Researcher: The binder covers a patch of glutaredoxin where an exposed tryptophan lies among loops and helices.

The target is MSQVVVYSSDWCPYCMRAKALLEKKGVAFEEIKVDGKPQVRAEMAQKAGRTSVPQIWIGAKHIGGCDDLFALERAGKLDALLLV

The starting minibinder is DDERELRYGFMAFAHRYNFGPGISPEVMERYDELSREMTRMKKENDFSKKNVRRFLERFDDAAPLFEKFFRDSPDGRRAFREFRDLLRKYINR

A model of the two together, with the target as the first chain:
Amino acid sequence: MSQVVVYSSDWCPYCMRAKALLEKKGVAFEEIKVDGKPQVRAEMAQKAGRTSVPQIWIGAKHIGGCDDLFALERAGKLDALLLV
Amino acid sequence: DDERELRYGFMAFAHRYNFGPGISPEVMERYDELSREMTRMKKENDFSKKNVRRFLERFDDAAPLFEKFFRDSPDGRRAFREFRDLLRKYINR
Repeated sequence: MSQVVVYSSDWCPYCMRAKALLEKKGVAFEEIKVDGKPQVRAEMAQKAGRTSVPQIWIGAKHIGGCDDLFALERAGKLDALLLV
Repeated sequence: DDERELRYGFMAFAHRYNFGPGISPEVMERYDELSREMTRMKKENDFSKKNVRRFLERFDDAAPLFEKFFRDSPDGRRAFREFRDLLRKYINR
């Protein structure tokens, strides 16, 4: 199974939704909280090209945020990515 | 109920903060203070008027930074101001 990383923040509805989908899939993921950690948020922004949370990686692939994750699920492509 | 409205209002504000433009360390520090207190009140089920009034005082102290942060975000300004109104309504019940 590919390693999944989620950058997130507390009190973030889209973060909750993204994590819920991954949990429904039974996928273990590493959660990196950006709260109170400006260097962590800057690192995320540099890697993702975006400052917003959530930001999700599956292995080396930057998925994007919550909408991007759900778009893959709607297209039936998320499961294959999680297995590789 | 009124406590749920506060939590949802804060979540809407927090969403716009996290989805907004580039976040400076100063804005982040003030947001983190508010987030920690909201989390504490939720965990302890402690939404007394006293605690919410203290939260509003901290929120108002930070308000100029958030007004500036949301300057070019109408949705952010709306969420920020609506949440502030919910706080005021709660302590004046």

Modeller: Binder helices 1 and 2 surround target W11, with further contacts around target Y14 and R41. All structures and binding effects here are computed, not measured.

Researcher: Binder R7 in helix 1 and M38 in helix 2 rest against target W11, and binder T39 hydrogen-bonds to it. Do R to L at position 7, M to F at 38 and T to S at 39 sacrifice binding strength?

Modeller: No, predicted strength is about preserved. F38 and S39 keep those interactions, while L7 only grazes the tryptophan. The starting design remains the current lead.

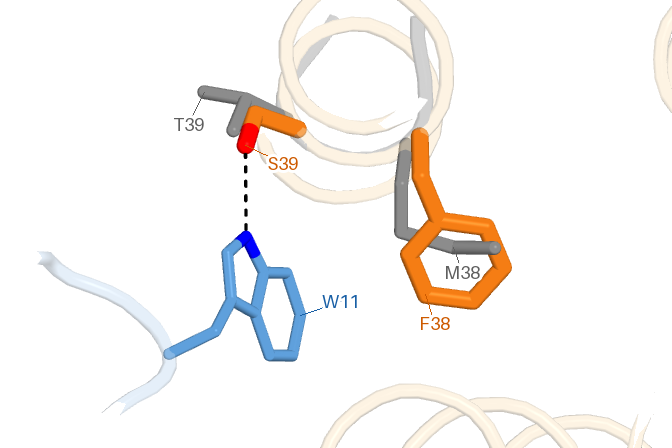
T to S at position 39 and M to F at 38 beside target W11, with old side chains gray, new ones orange and target residues blue. The close-ups each come from a single predicted structure, whose polar contacts are dashed; the text counts only contacts that most of the models share.

Researcher: Binder F10 lies against target W11, while binder Y31 brushes target D10, W11 and D35. Is F to S at position 10, with Y to I at 31, harmful or helpful?

Modeller: Harmful, the prediction suggests. No reliable pose emerges. Losing aromatic packing may matter, but neither substitution can be singled out.

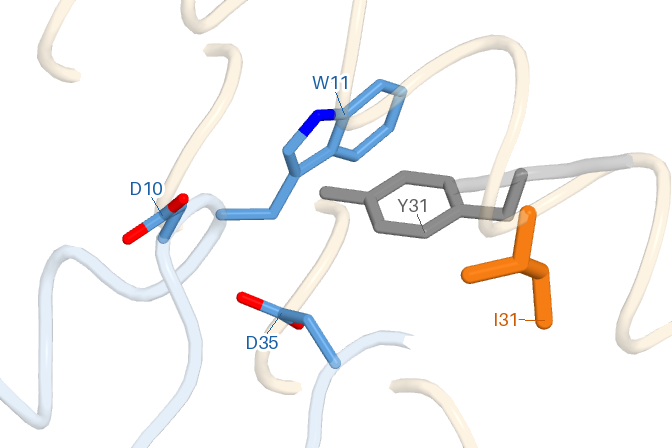
Y to I at position 31, with target D10, W11 and D35.

Researcher: Binder A14 touches target W11, binder M28 meets target P38 and R41, and E67 in binder helix 3 has no lasting contact. Comment on whether A to S at position 14, M to Q at 28 and E to R at 67 favour or disfavour binding.

Modeller: They strongly favour predicted binding, and this mutant becomes the current lead. Q28 keeps the packing and adds hydrogen bonds to target R41 and the V34 backbone, while binder I23 gains a backbone bond to target T51. S14 and R67 add no contacts. The new bonds plausibly help, though no substitution is isolated.

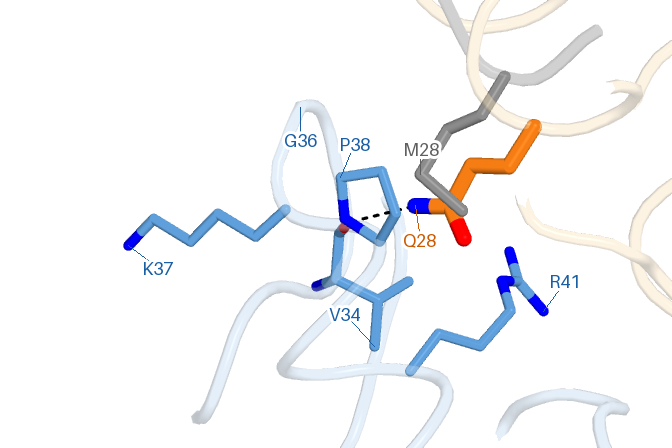
M to Q at position 28, with target V34, P38 and R41.

Researcher: Binder H15 contacts target P13 and Y14. In the binder's loop, P21 skims target T51, and I23 meets target R41 and T51. Do H to V at position 15, P to S at 21 and I to A at 23 leave binding unchanged?

Modeller: No, predicted binding drops sharply. The pose is uncertain, but shorter side chains may leave both patches poorly covered.

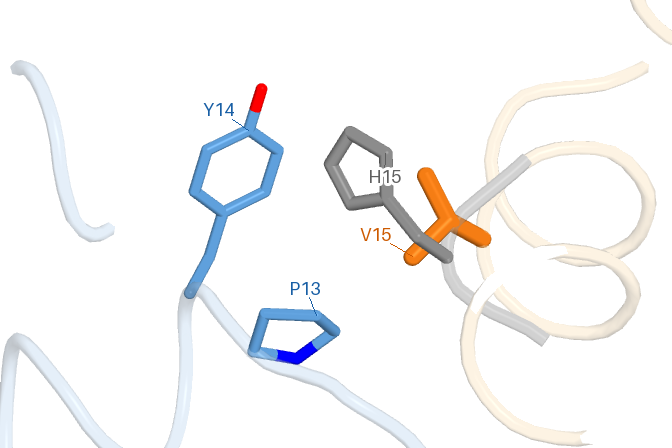
H to V at position 15, with target P13 and Y14.

Researcher: Binder R7 leans on target W11, and binder E29 has no stable contact. Do R to E at position 7 and E to R at 29 sacrifice strength?

Modeller: No, modelled strength improves greatly, making this the current lead. E7 still meets the tryptophan, and R29 grazes target P38. Binder N18 trades a hydrogen bond to target S9 for one to the V53 backbone. These shifts don't clearly explain so large a gain.

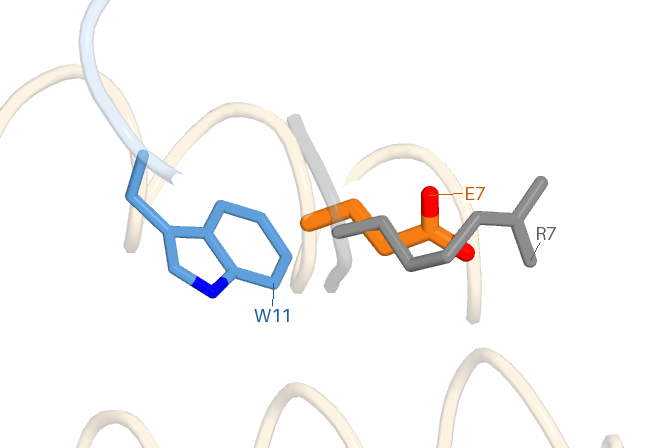
R to E at position 7, with target W11.

Researcher: Binder D32 hydrogen-bonds to the target G36 backbone but sits near the like charge of target D35. Is D to V at position 32 harmful or helpful?

Modeller: Very harmful, by prediction. Valine touches both residues but cannot make that bond, and binder I23 loses its contacts. The bond apparently outweighs any repulsion.

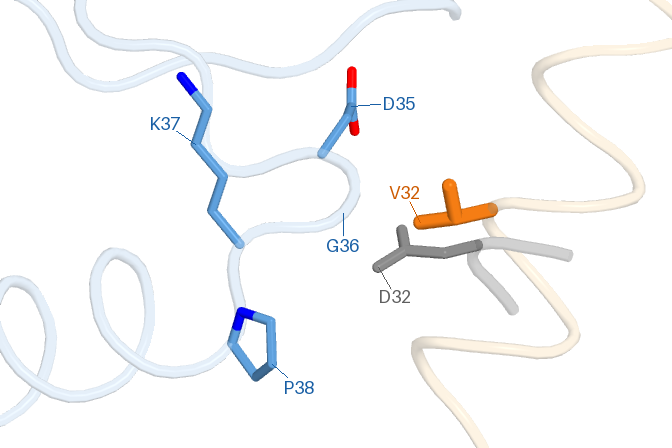
D to V at position 32, with target D35 and G36.

Researcher: Binder M38 and K42 both flank target W11. Do M to Y at position 38 and K to F at 42 favour or disfavour binding?

Modeller: They heavily disfavour computed binding. Two rings might crowd the tryptophan, though there is no dependable pose to show it.

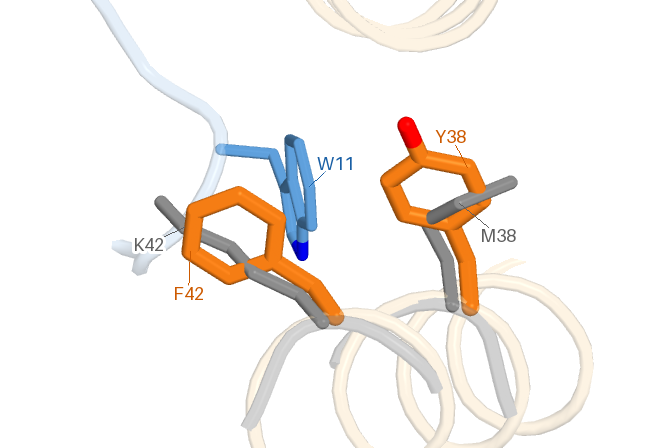
M to Y at position 38 and K to F at 42, with target W11.

Researcher: Binder F19 touches target Y14 and S52, binder Q28 bonds to target V34 and R41, and binder K50 lacks steady contact. Do F to L at position 19, Q to E at 28 and K to E at 50 leave binding unchanged?

Modeller: No, expected binding falls steeply. L19 retains only target Y14. E28 forms a salt bridge with target R41 but loses the V34 backbone bond, one possible cause.

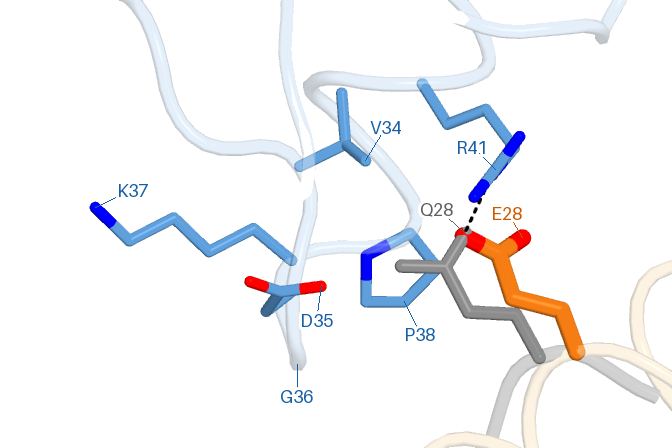
Q to E at position 28, with target V34 and R41.

Researcher: Binder Y31 only brushes target W11. Does Y to Q at position 31 sacrifice strength?

Modeller: Yes, much predicted strength is lost. Q31 makes no steady contact, and binder Q28 loses its bond to target R41. The contacts explain little; perhaps the tyrosine braces the binder's own helices.

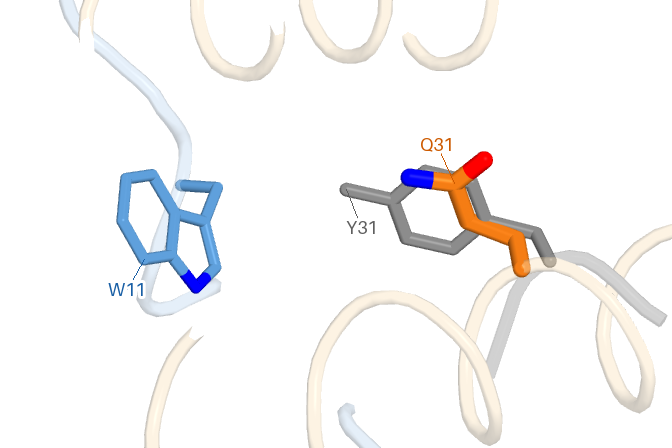
Y to Q at position 31, with target W11.

Researcher: Binder F10 contacts target W11, binder N18 meets target S52 and bonds to the V53 backbone, and binder P25 skims target P38. Are F to M at position 10, N to I at 18 and P to L at 25 harmful or helpful?

Modeller: Very harmful in the model, with no trustworthy pose. Isoleucine lacks asparagine's hydrogen-bonding amide, which may contribute.

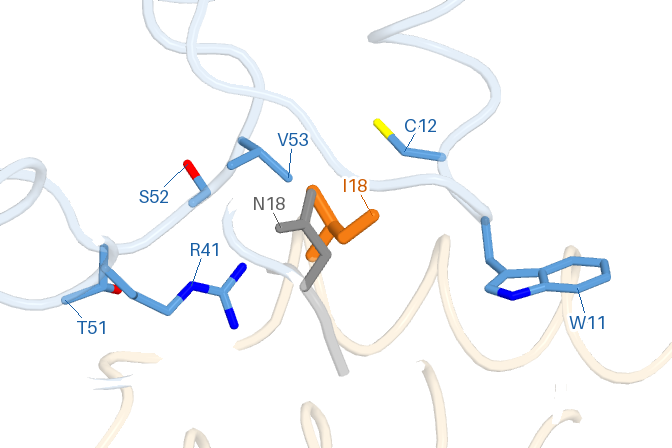
N to I at position 18, with target R41, S52 and V53.

Researcher: Binder Q28 lies against target P38 and bonds to V34 and R41. Comment on whether Q to F at position 28 favours or disfavours binding.

Modeller: It strongly disfavours predicted binding. The ring lies along target G36 through P38 and against R41, but both hydrogen bonds vanish and binder I23 disengages. Broader packing seems a poor replacement for them.

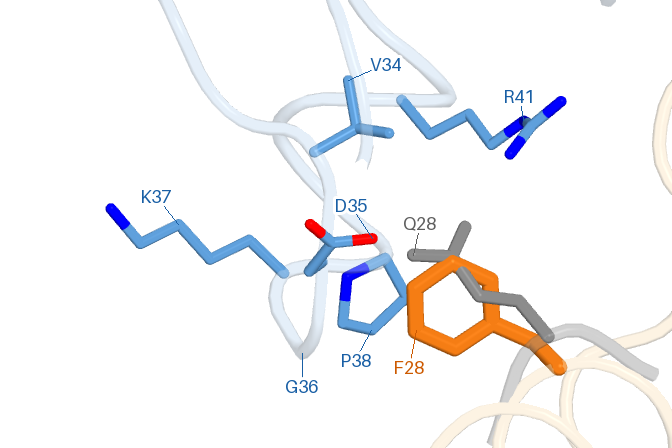
Q to F at position 28, with target G36, K37, P38 and R41.

Researcher: Binder N18 engages target S52 and V53, and binder P25 grazes target P38. Do N to Y at position 18 and P to E at 25 leave binding unchanged?

Modeller: No, computed binding goes far down. Y18 presses against target S9, V34, R41 and V53, while E25 has no lasting contact. Binder I23 and Q28 lose their bonds to target T51 and V34 respectively, suggesting that the bulky ring displaces its neighbours.

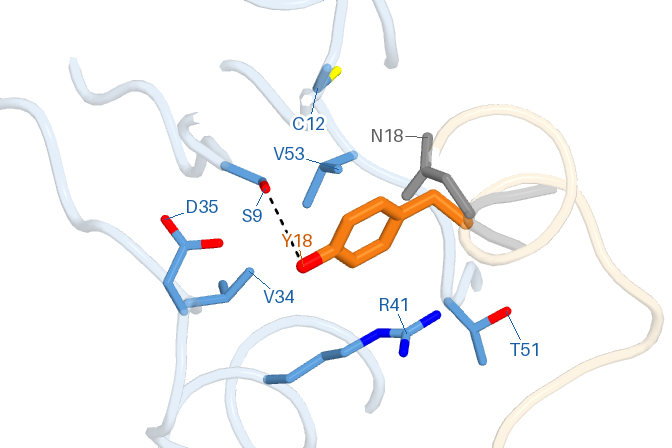
N to Y at position 18, with target S9, V34, R41 and V53.

Researcher: Given binder Q28's bonds to target V34 and R41, does Q to E at position 28 alone sacrifice strength?

Modeller: Yes, predicted strength is sacrificed. A salt bridge to target R41 forms, but the V34 bond and binder I23's contacts disappear. Glutamine can donate a hydrogen bond to a backbone carbonyl and charged glutamate cannot, which probably matters more than pairing charges.

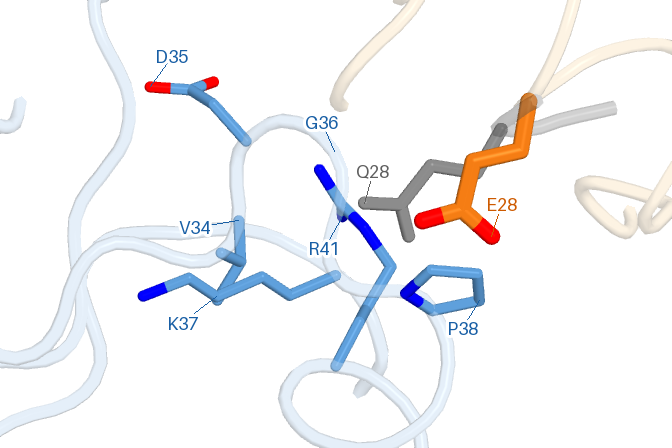
Q to E at position 28, with target V34, P38 and R41.

Researcher: Binder F19 meets target Y14 and S52, while binder Y31 brushes target W11 and binder K42 rests on it. Are F to N at position 19, Y to F at 31 and K to R at 42 harmful or helpful?

Modeller: Harmful, as modelled. N19 scarcely reaches target S52, F31 has no steady contact, and R42 keeps the tryptophan. Lost packing on target Y14 may be partly responsible.

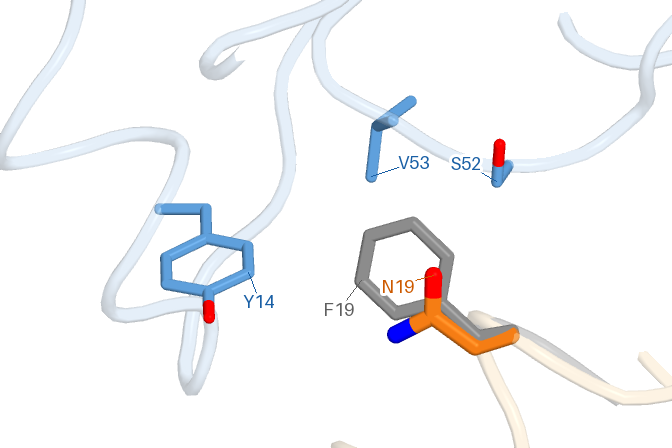
F to N at position 19, with target Y14 and S52.

Researcher: With binder F19 against target Y14 and S52, does F to Q at position 19 favour or disfavour binding?

Modeller: It favours predicted binding, and this mutant becomes the current lead. Q19 keeps target Y14 and hydrogen-bonds to the V53 backbone, while binder N18 shifts its bond to target R41 and binder Q28 releases that arginine's bond. Glutamine seems long enough both to pack and to reach the backbone.

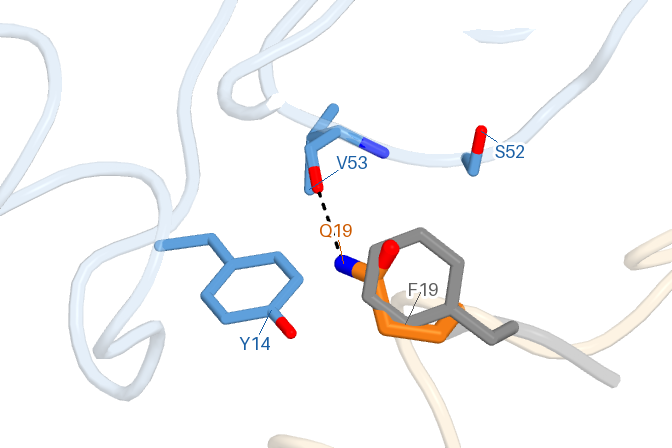
F to Q at position 19, with target Y14 and V53.

Researcher: Binder Q19 now spans target Y14 and V53. Does Q to G at position 19 leave binding unchanged?

Modeller: No, modelled binding falls greatly. G19 loses both interactions and merely grazes target S52. That likely explains the drop, though glycine may also loosen the helix.

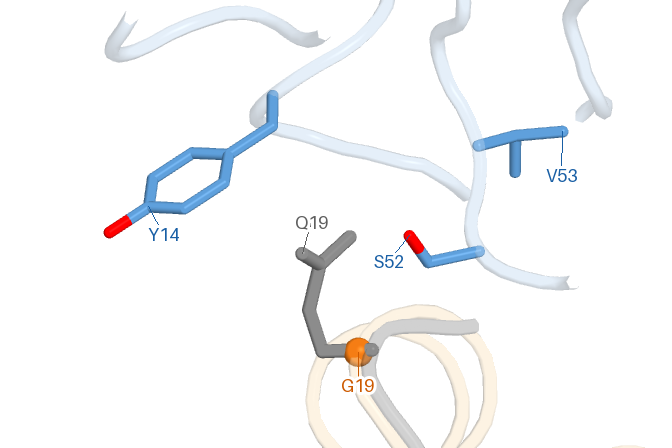
Q to G at position 19, with target Y14, S52 and V53.

Researcher: Which design is best overall?

Modeller: The one carrying R to E at position 7, A to S at 14, F to Q at 19, M to Q at 28, E to R at 29 and E to R at 67. It is predicted to bind far better than the start, with a confidently modelled interface.

Its sequence is DDERELEYGFMAFSHRYNQGPGISPEVQRRYDELSREMTRMKKENDFSKKNVRRFLERFDDAAPLFRKFFRDSPDGRRAFREFRDLLRKYINR

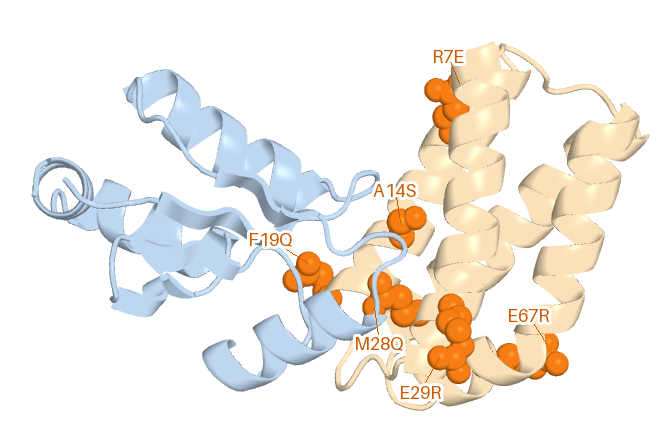
The final complex, with the target pale blue, the binder pale orange and changed side chains as orange spheres.

Researcher: What does this target want from a binder?

Modeller: The predictions favour enclosing target W11 with binder E7, F10, M11, S14, M38 and K42, plus a hydrogen-bonding hydroxyl at position 39. Binder H15 covers target P13 and Y14, and binder I23 holds the loop against target R41 and T51.

Single substitutions most clearly support polar side chains that reach the target's backbone: glutamine at position 19 for target V53, glutamine at 28 for target V34, and aspartate at 32 for target G36. They also favour keeping binder Y31, despite its minimal contact.

The predictions argue against trading those backbone bonds for hydrophobic bulk or a salt bridge. Less certainly, since those substitutions come in groups, they discourage replacing the small amide at position 18 or putting rings at both 38 and 42.